Designing a nanobody against a Methylobacterium lysozyme

This site on a lysozyme from an unclassified Methylobacterium poses a problem of mixed chemistry. Its helices and loops set aromatic and aliphatic side chains among charged ones, so a binder must cover nonpolar surface without leaving buried polar groups unpaired.

Target sequence, possibly one domain of the protein: MQTSRSGILFIACREALVLTAYADGPHPSIGFGSNNPKLKVGDKITAKAAFDLLKDDIAKRESVLNKALKVPVTQQVWDACMSLHFNTGSRYIWDVVKLINAGDIEGAANLFPECDRNLAGEQKTGLHKRRLLEQTMFRSGEYGALDPIPYWPGDPRTTRMQQYYVQEGDLDV

Starting nanobody: QVQLQESGGGLVQAGGSLRLSCAASGNIFSGFSMGWYRQAPGKEREFVAAIGDGFPPQYADSVKGRFTISRDNAKNTVYLQMNSLKPEDTAVYYCASFVGRYWGQGTQVTVSS

Co-folded model of the target and the binder:
Amino acid sequence: MQTSRSGILFIACREALVLTAYADGPHPSIGFGSNNPKLKVGDKITAKAAFDLLKDDIAKRESVLNKALKVPVTQQVWDACMSLHFNTGSRYIWDVVKLINAGDIEGAANLFPECDRNLAGEQKTGLHKRRLLEQTMFRSGEYGALDPIPYWPGDPRTTRMQQYYVQEGDLDV
Amino acid sequence: QVQLQESGGGLVQAGGSLRLSCAASGNIFSGFSMGWYRQAPGKEREFVAAIGDGFPPQYADSVKGRFTISRDNAKNTVYLQMNSLKPEDTAVYYCASFVGRYWGQGTQVTVSS
Repeated sequence: MQTSRSGILFIACREALVLTAYADGPHPSIGFGSNNPKLKVGDKITAKAAFDLLKDDIAKRESVLNKALKVPVTQQVWDACMSLHFNTGSRYIWDVVKLINAGDIEGAANLFPECDRNLAGEQKTGLHKRRLLEQTMFRSGEYGALDPIPYWPGDPRTTRMQQYYVQEGDLDV
Repeated sequence: QVQLQESGGGLVQAGGSLRLSCAASGNIFSGFSMGWYRQAPGKEREFVAAIGDGFPPQYADSVKGRFTISRDNAKNTVYLQMNSLKPEDTAVYYCASFVGRYWGQGTQVTVSS
């Protein structure tokens, strides 16, 4: 399976967009949380390039999720799992997939609110709210608002949040 | 009730190795994801590694290539093999479940220069 257009936009809205590279841990970050060691603080990309990076990052995770799922799932279940996996790496997604593979779909949905710790192991209100949105998508297919996307011109700590309206061709191949 | 018990900590010279164990009692270990965190004196707790069922393990960048997480479901035990230890690895290491939010008591690892 592949992540739907709505699923990609859901992830984009929850990750937010940065078009100027900023200092973020061992490597700078840009776009929808992309980083690499060649990136320099102050480097710029277009919104289209940020979406291309996002689709590439999603595609890498799709390969892993396709191998792990042993049963058919709906598009909304797939997209919710992809959003969780994208946000948390491997810390939670295996437990959700294990229940899906056992046929316990409601049990899988019930795990999402518990998947709310950051890398310090702290529960975060923002992560919990995202998990509830993903749970709603998983259960009912309600994606919520997919446009506009939260956007920072540069470092989110020193710039003001703005809104980016998805343009025709942003998600084109 | 779920209990998580770490063991295998201690004092080791830089470049040395240690293997931590986390024994789980109760249902939480039945294939659900487990991991390791650490907290150095005066620092925030940080993620070290995670393991589940059916997905590759995840590691913090600072330990990648030096630490290996593994599990033995028959023994309800998760392991952390720590090689090429550095003084910066000195911390209390905590075993945790991600679902259910259970934590072990911690085991001290001290790496001398």

All structures and effects on binding described here are computed estimates, untested by experiment. Residues are numbered sequentially along each chain, not by an antibody scheme. Each substitution is made in the working design, meaning the best binder so far.

1. Binder F55, in CDR2, rests against target A68 and W94. Does predicted binding rise after substituting F to I at position 55? Result: No, it falls sharply. No reliable pose emerges, which suggests that a branched aliphatic side chain cannot stand in for the flat ring.

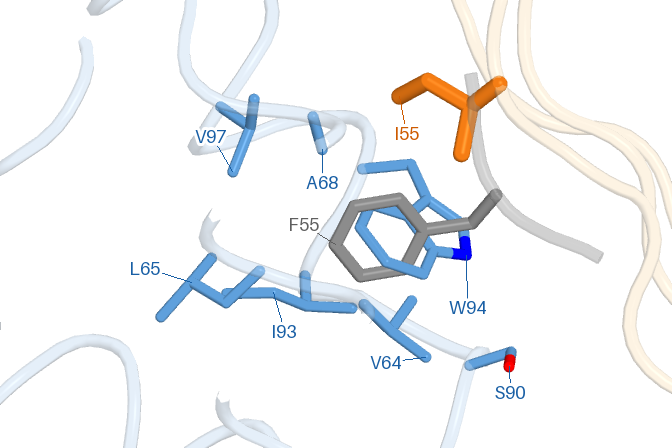
F to I at position 55, with the old side chain gray, the new one orange and target residues, including A68, W94 and V97, blue. Here and below, any dashes link polar atoms that lie close in one sampled model; the text goes by what most predictions agree on, which may be fewer bonds.

2. Binder S30, in CDR1, only grazes target K98. Does modelled binding survive S to A at position 30? Result: Yes, essentially intact, and the working design keeps serine. Alanine also grazes K98, so the hydroxyl seems dispensable. Elsewhere, binder R45 loses its hydrogen bond to the backbone of target A120.

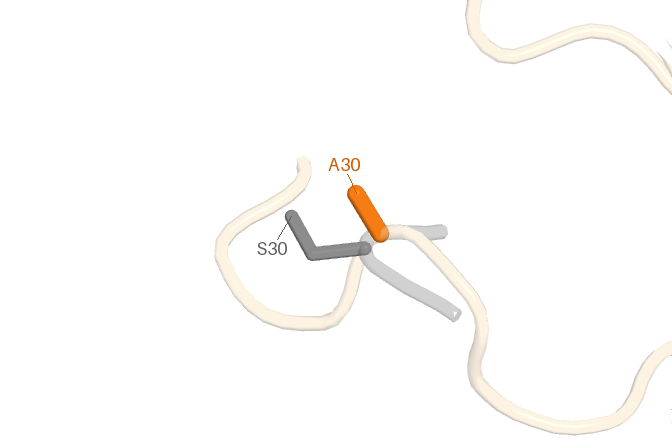
S to A at position 30, with no target residue near enough to draw.

3. Binder G54, in CDR2, has no steady target contact. Does G to S at position 54 push predicted affinity up or down? Result: Far down. The binder can no longer be placed with confidence. Contacts do not explain this, though the loop may need a backbone shape that glycine adopts easily.

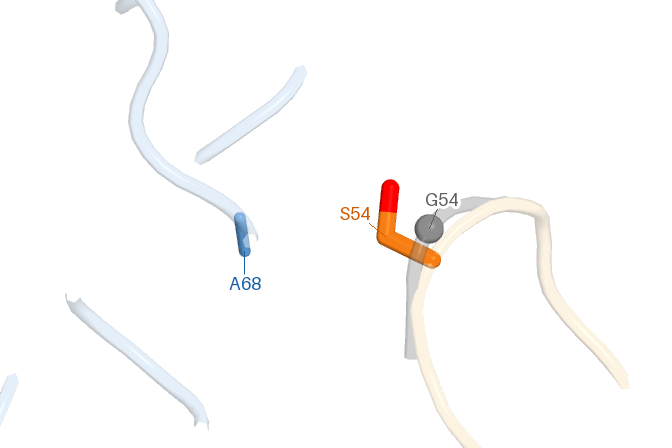
G to S at position 54, near target A68.

4. Binder R101, in CDR3, forms a salt bridge with target D116 and lies against Q123 and the like-charged R117. Is R to L at position 101 predicted to improve on the working design? Result: No, it is roughly equal, and arginine stays. Leucine touches only R117, while binder V99 trades target L111 for Y92 and E114. Losing both an attraction and a repulsion may even out.

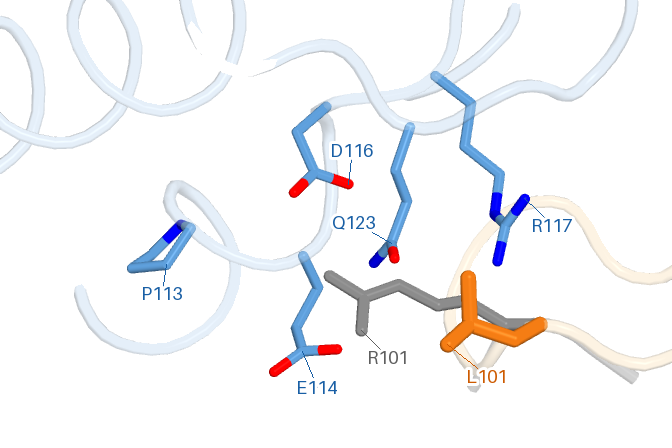
R to L at position 101, near target D116, R117 and Q123.

5. Binder S33, in CDR1, hydrogen-bonds to target D95 through both backbone and side chain. Determine whether predicted binding rises after S to R at position 33. Result: No, it falls steeply, leaving no dependable pose. Although arginine could pair with aspartate, it is probably too long for this space.

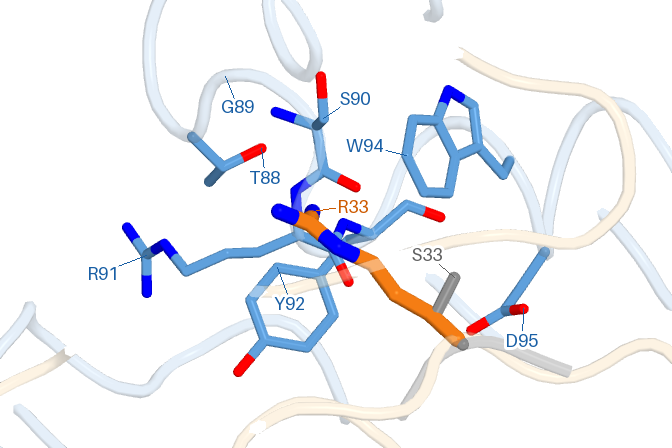
S to R at position 33, laid onto the earlier design's pose, near target R91, Y92 and D95.

6. Binder Q58, in CDR2, sits against target S90 and hydrogen-bonds to its backbone. Does modelled binding survive Q to G at position 58? Result: Yes, and it improves greatly, making this the working design. Glycine merely brushes S90. Binder F55 gains target V97 and K98, binder V99 exchanges target L111 for Y92, and binder F32 leaves target D95 and L99. Removing the side chain plausibly lets CDR2 settle more closely.

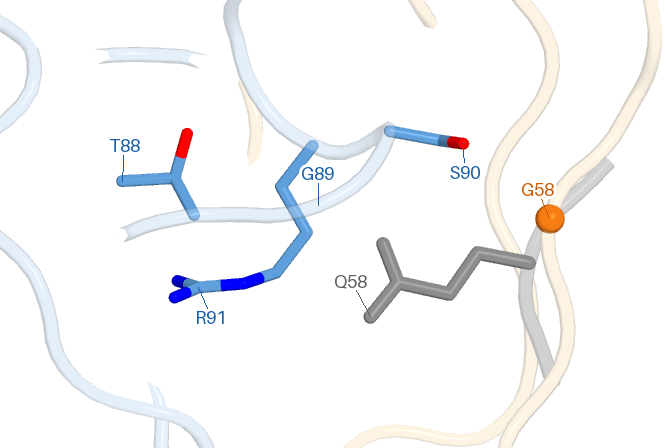
Q to G at position 58, near target G89, S90 and R91.

7. Binder G100, in CDR3, now lightly touches target R117. Does G to N at position 100 move predicted affinity up or down? Result: Neither direction, it seems, so glycine stays. Asparagine finds no steady partner, which may explain the tolerance, although binder R101 regains a salt bridge with target D116.

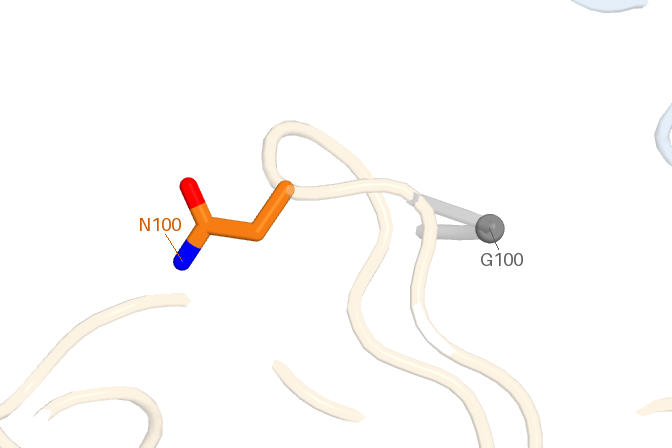
G to N at position 100, with the old binder laid onto the new pose and no target residue close enough to show.

8. Binder S33 still makes two hydrogen bonds to target D95. Is S to L at position 33 predicted to be an improvement? Result: No, a large step backward. The complex has no convincing pose. Like arginine, leucine adds bulk and removes the hydroxyl, and either change could be responsible.

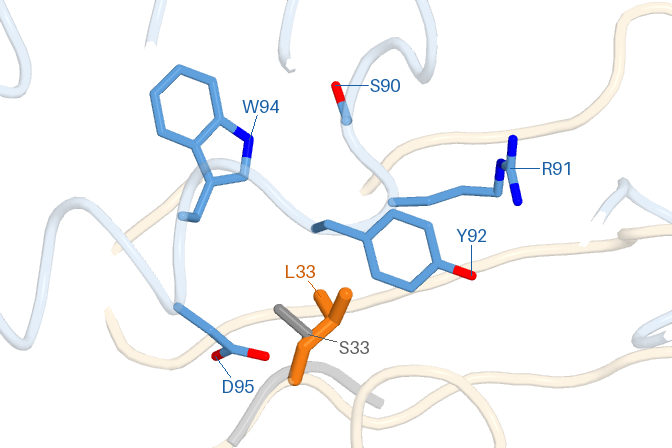
S to L at position 33, near target Y92, W94 and D95.

9. Binder F55 now contacts target A68, W94, V97 and K98. Determine whether computed binding rises after F to L at position 55. Result: No, it drops a long way. Leucine keeps A68 and W94 but misses V97 and K98, apparently covering less of this helical surface than the ring does.

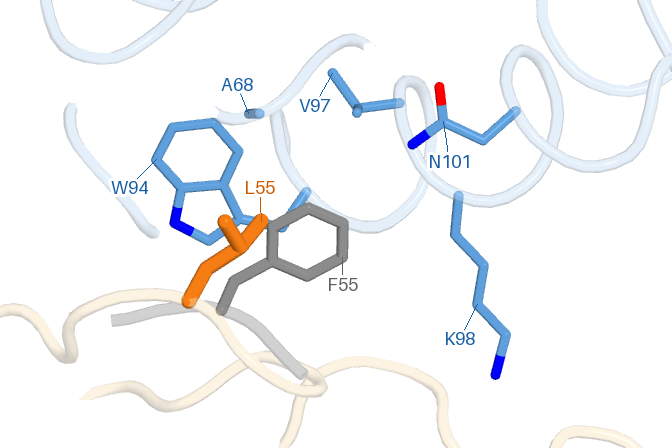
F to L at position 55, near target A68, W94, V97 and K98.

10. Binder F55 retains those four partners in the working design. Does predicted binding survive F to V at position 55 intact? Result: No, it weakens severely, and the binder's placement becomes uncertain. Valine, smaller still, presumably cannot span the patch.

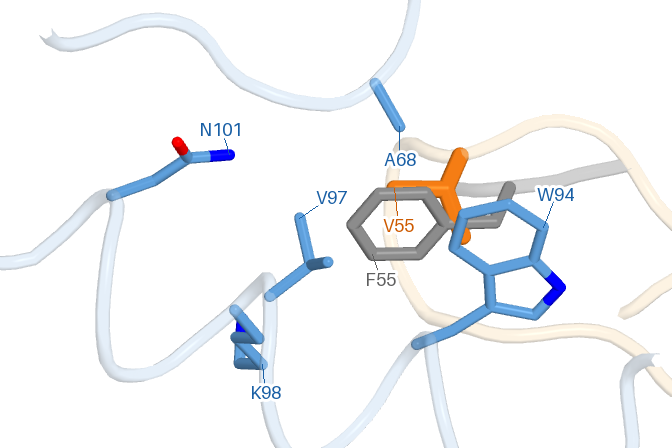
F to V at position 55, near target A68, W94 and V97.

11. Binder G31, in CDR1, skims target D95 and K98. Which way does G to L at position 31 push expected affinity? Result: Up, and this becomes the working design. Leucine itself only grazes D95. The backbone of binder S30 now hydrogen-bonds to target K98, binder P56 meets target W94, and binder R101 pairs with target D116, while binder D53 loses its salt bridge to target K98. The benefit looks indirect, perhaps arising from a less flexible CDR1.

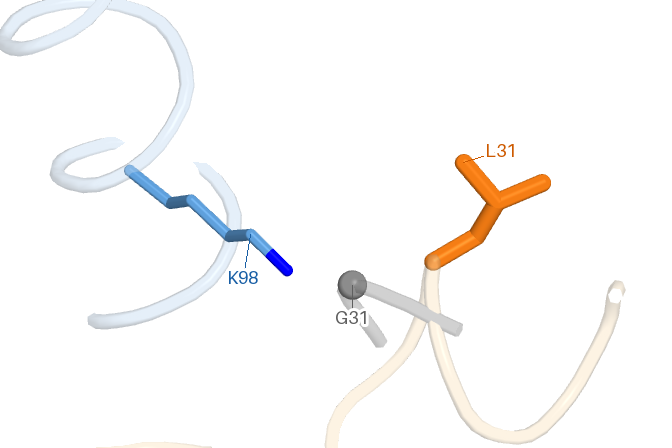
G to L at position 31, near target K98.

12. Binder F98, in CDR3, lies against target R91 and Y92. Is F to D at position 98 predicted to beat the working design? Result: No, it is a major step backward, with no trustworthy pose. Despite the positive charge on R91, this spot seems to call for broad nonpolar contact that a small carboxylate cannot supply.

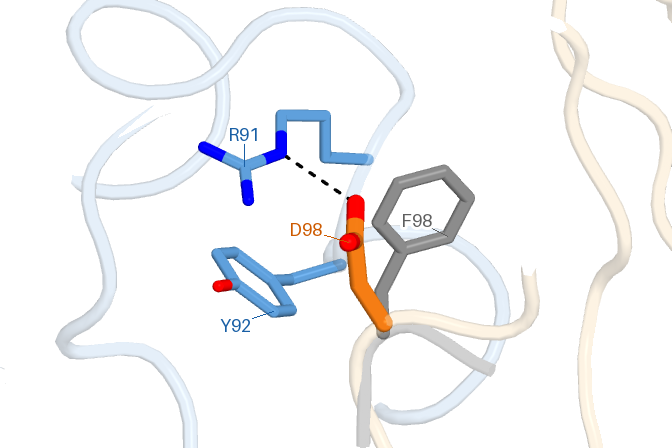
F to D at position 98, near target R91 and Y92.

13. Binder S30 now hydrogen-bonds through its backbone to target K98. Does predicted binding rise after S to T at position 30? Result: No, it stays about flat, and serine remains. Threonine makes no lasting target contact, suggesting that this hydrogen bond contributes little.

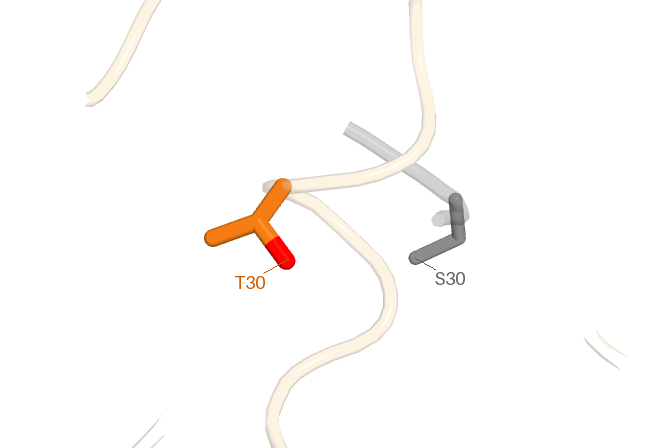
S to T at position 30, with the old binder laid onto the new pose and no target residue within drawing range.

14. Binder G58 makes only glancing contact with target S90. Does modelled binding survive G to V at position 58 intact? Result: No, it weakens greatly. Valine presses against S90 and binder D53 again pairs with target K98, but binder E44, A50 and P56 lose target A120, S90 and W94, respectively. A side chain here may wedge the surfaces apart.

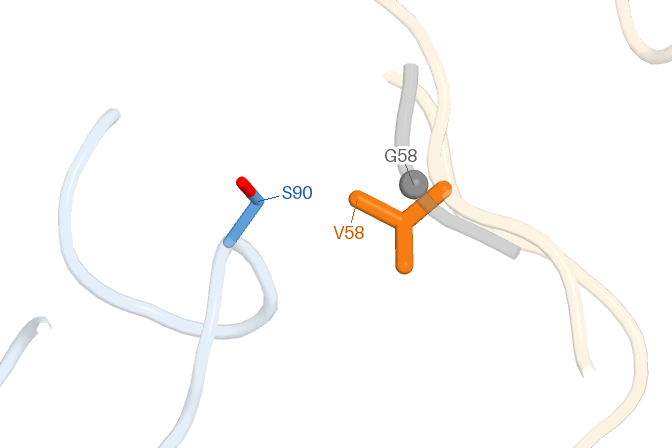
G to V at position 58, near target S90.

15. Binder L31 just reaches target D95. Does L to I at position 31 send predicted affinity up or down? Result: Neither, it seems, and leucine is kept. Isoleucine brushes target D95 and K98, and binder D53 recovers its salt bridge with K98. The exact shape of this side chain appears unimportant, consistent with an indirect role.

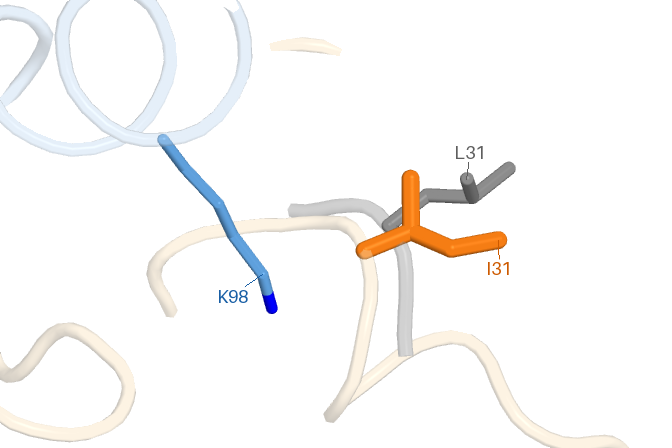
L to I at position 31, near target K98.

16. With L31 in the binder, its F55 touches target A68, W94 and V97. Is F to L at position 55 a predicted improvement in this setting? Result: No, a step backward. Leucine holds A68 and W94 but loses V97. A new backbone hydrogen bond from binder P56 to target W94 apparently does not make up for the missing ring.

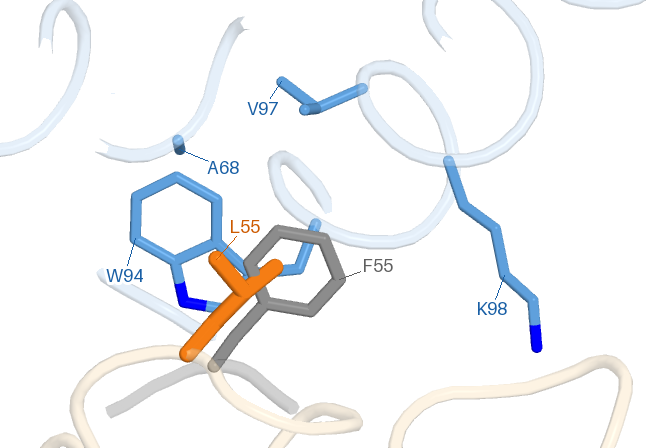
F to L at position 55, beside target A68, W94, V97 and K98.

17. Binder G58 still scarcely meets target S90. Determine whether predicted binding rises after G to Y at position 58. Result: No, it falls heavily. Tyrosine lies against target S90 and R91, and binder F32, D53 and S97 gain contacts with target L111, K98 and R117, respectively. Binder A50 loses target S90, and binder E44 leaves target A120 and the like-charged E122. Bulk here probably disturbs the fit, even while adding contacts.

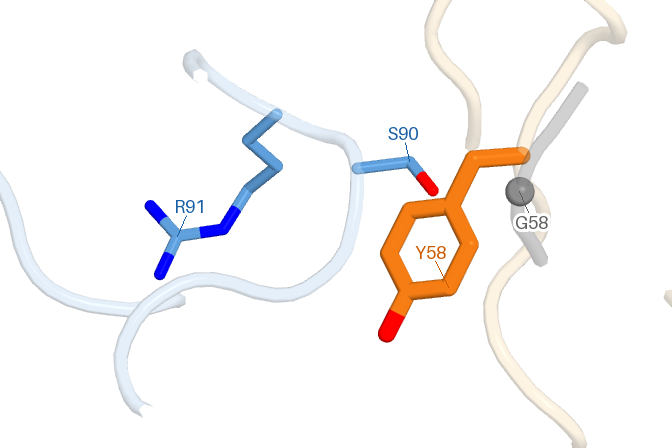
G to Y at position 58, near target S90 and R91.

The best design overall carries Q to G at position 58 and G to L at position 31. Its interface is modelled with confidence, and it is predicted to bind far better than the starting nanobody.

Final sequence: QVQLQESGGGLVQAGGSLRLSCAASGNIFSLFSMGWYRQAPGKEREFVAAIGDGFPPGYADSVKGRFTISRDNAKNTVYLQMNSLKPEDTAVYYCASFVGRYWGQGTQVTVSS

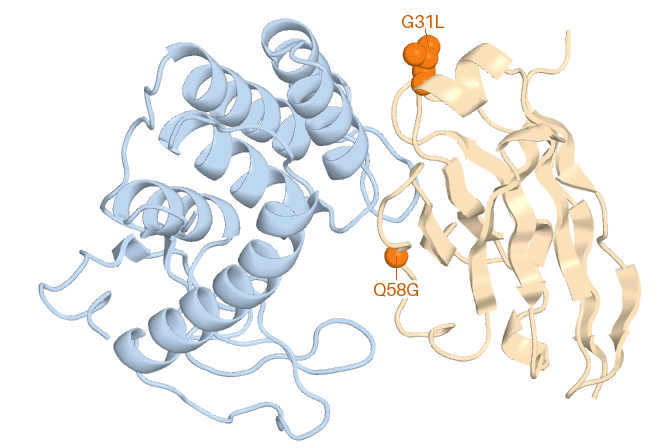
The whole final complex, with the target pale blue, the binder pale orange and side chains that differ from the start as orange spheres.

The predictions favor a binder with two aromatic anchors: F55 against target A68, W94 and V97, and F98 against target R91 and Y92. They also favor a small hydrogen-bonding serine at binder position 33, facing target D95, and glycine at positions 54 and 58. At position 31, leucine is preferred to glycine, and isoleucine serves about as well.

The binder's framework residues Y37, R45, F47 and W103 contact the target loop from L119 to G121, though no substitution probes their importance. Binder positions 30, 100 and 101 tolerate the substitutions tried. The predictions argue against aliphatic replacements at 55, aspartate at 98, bulk at 33, serine at 54 and restoring a side chain at 58, even one that makes contacts of its own.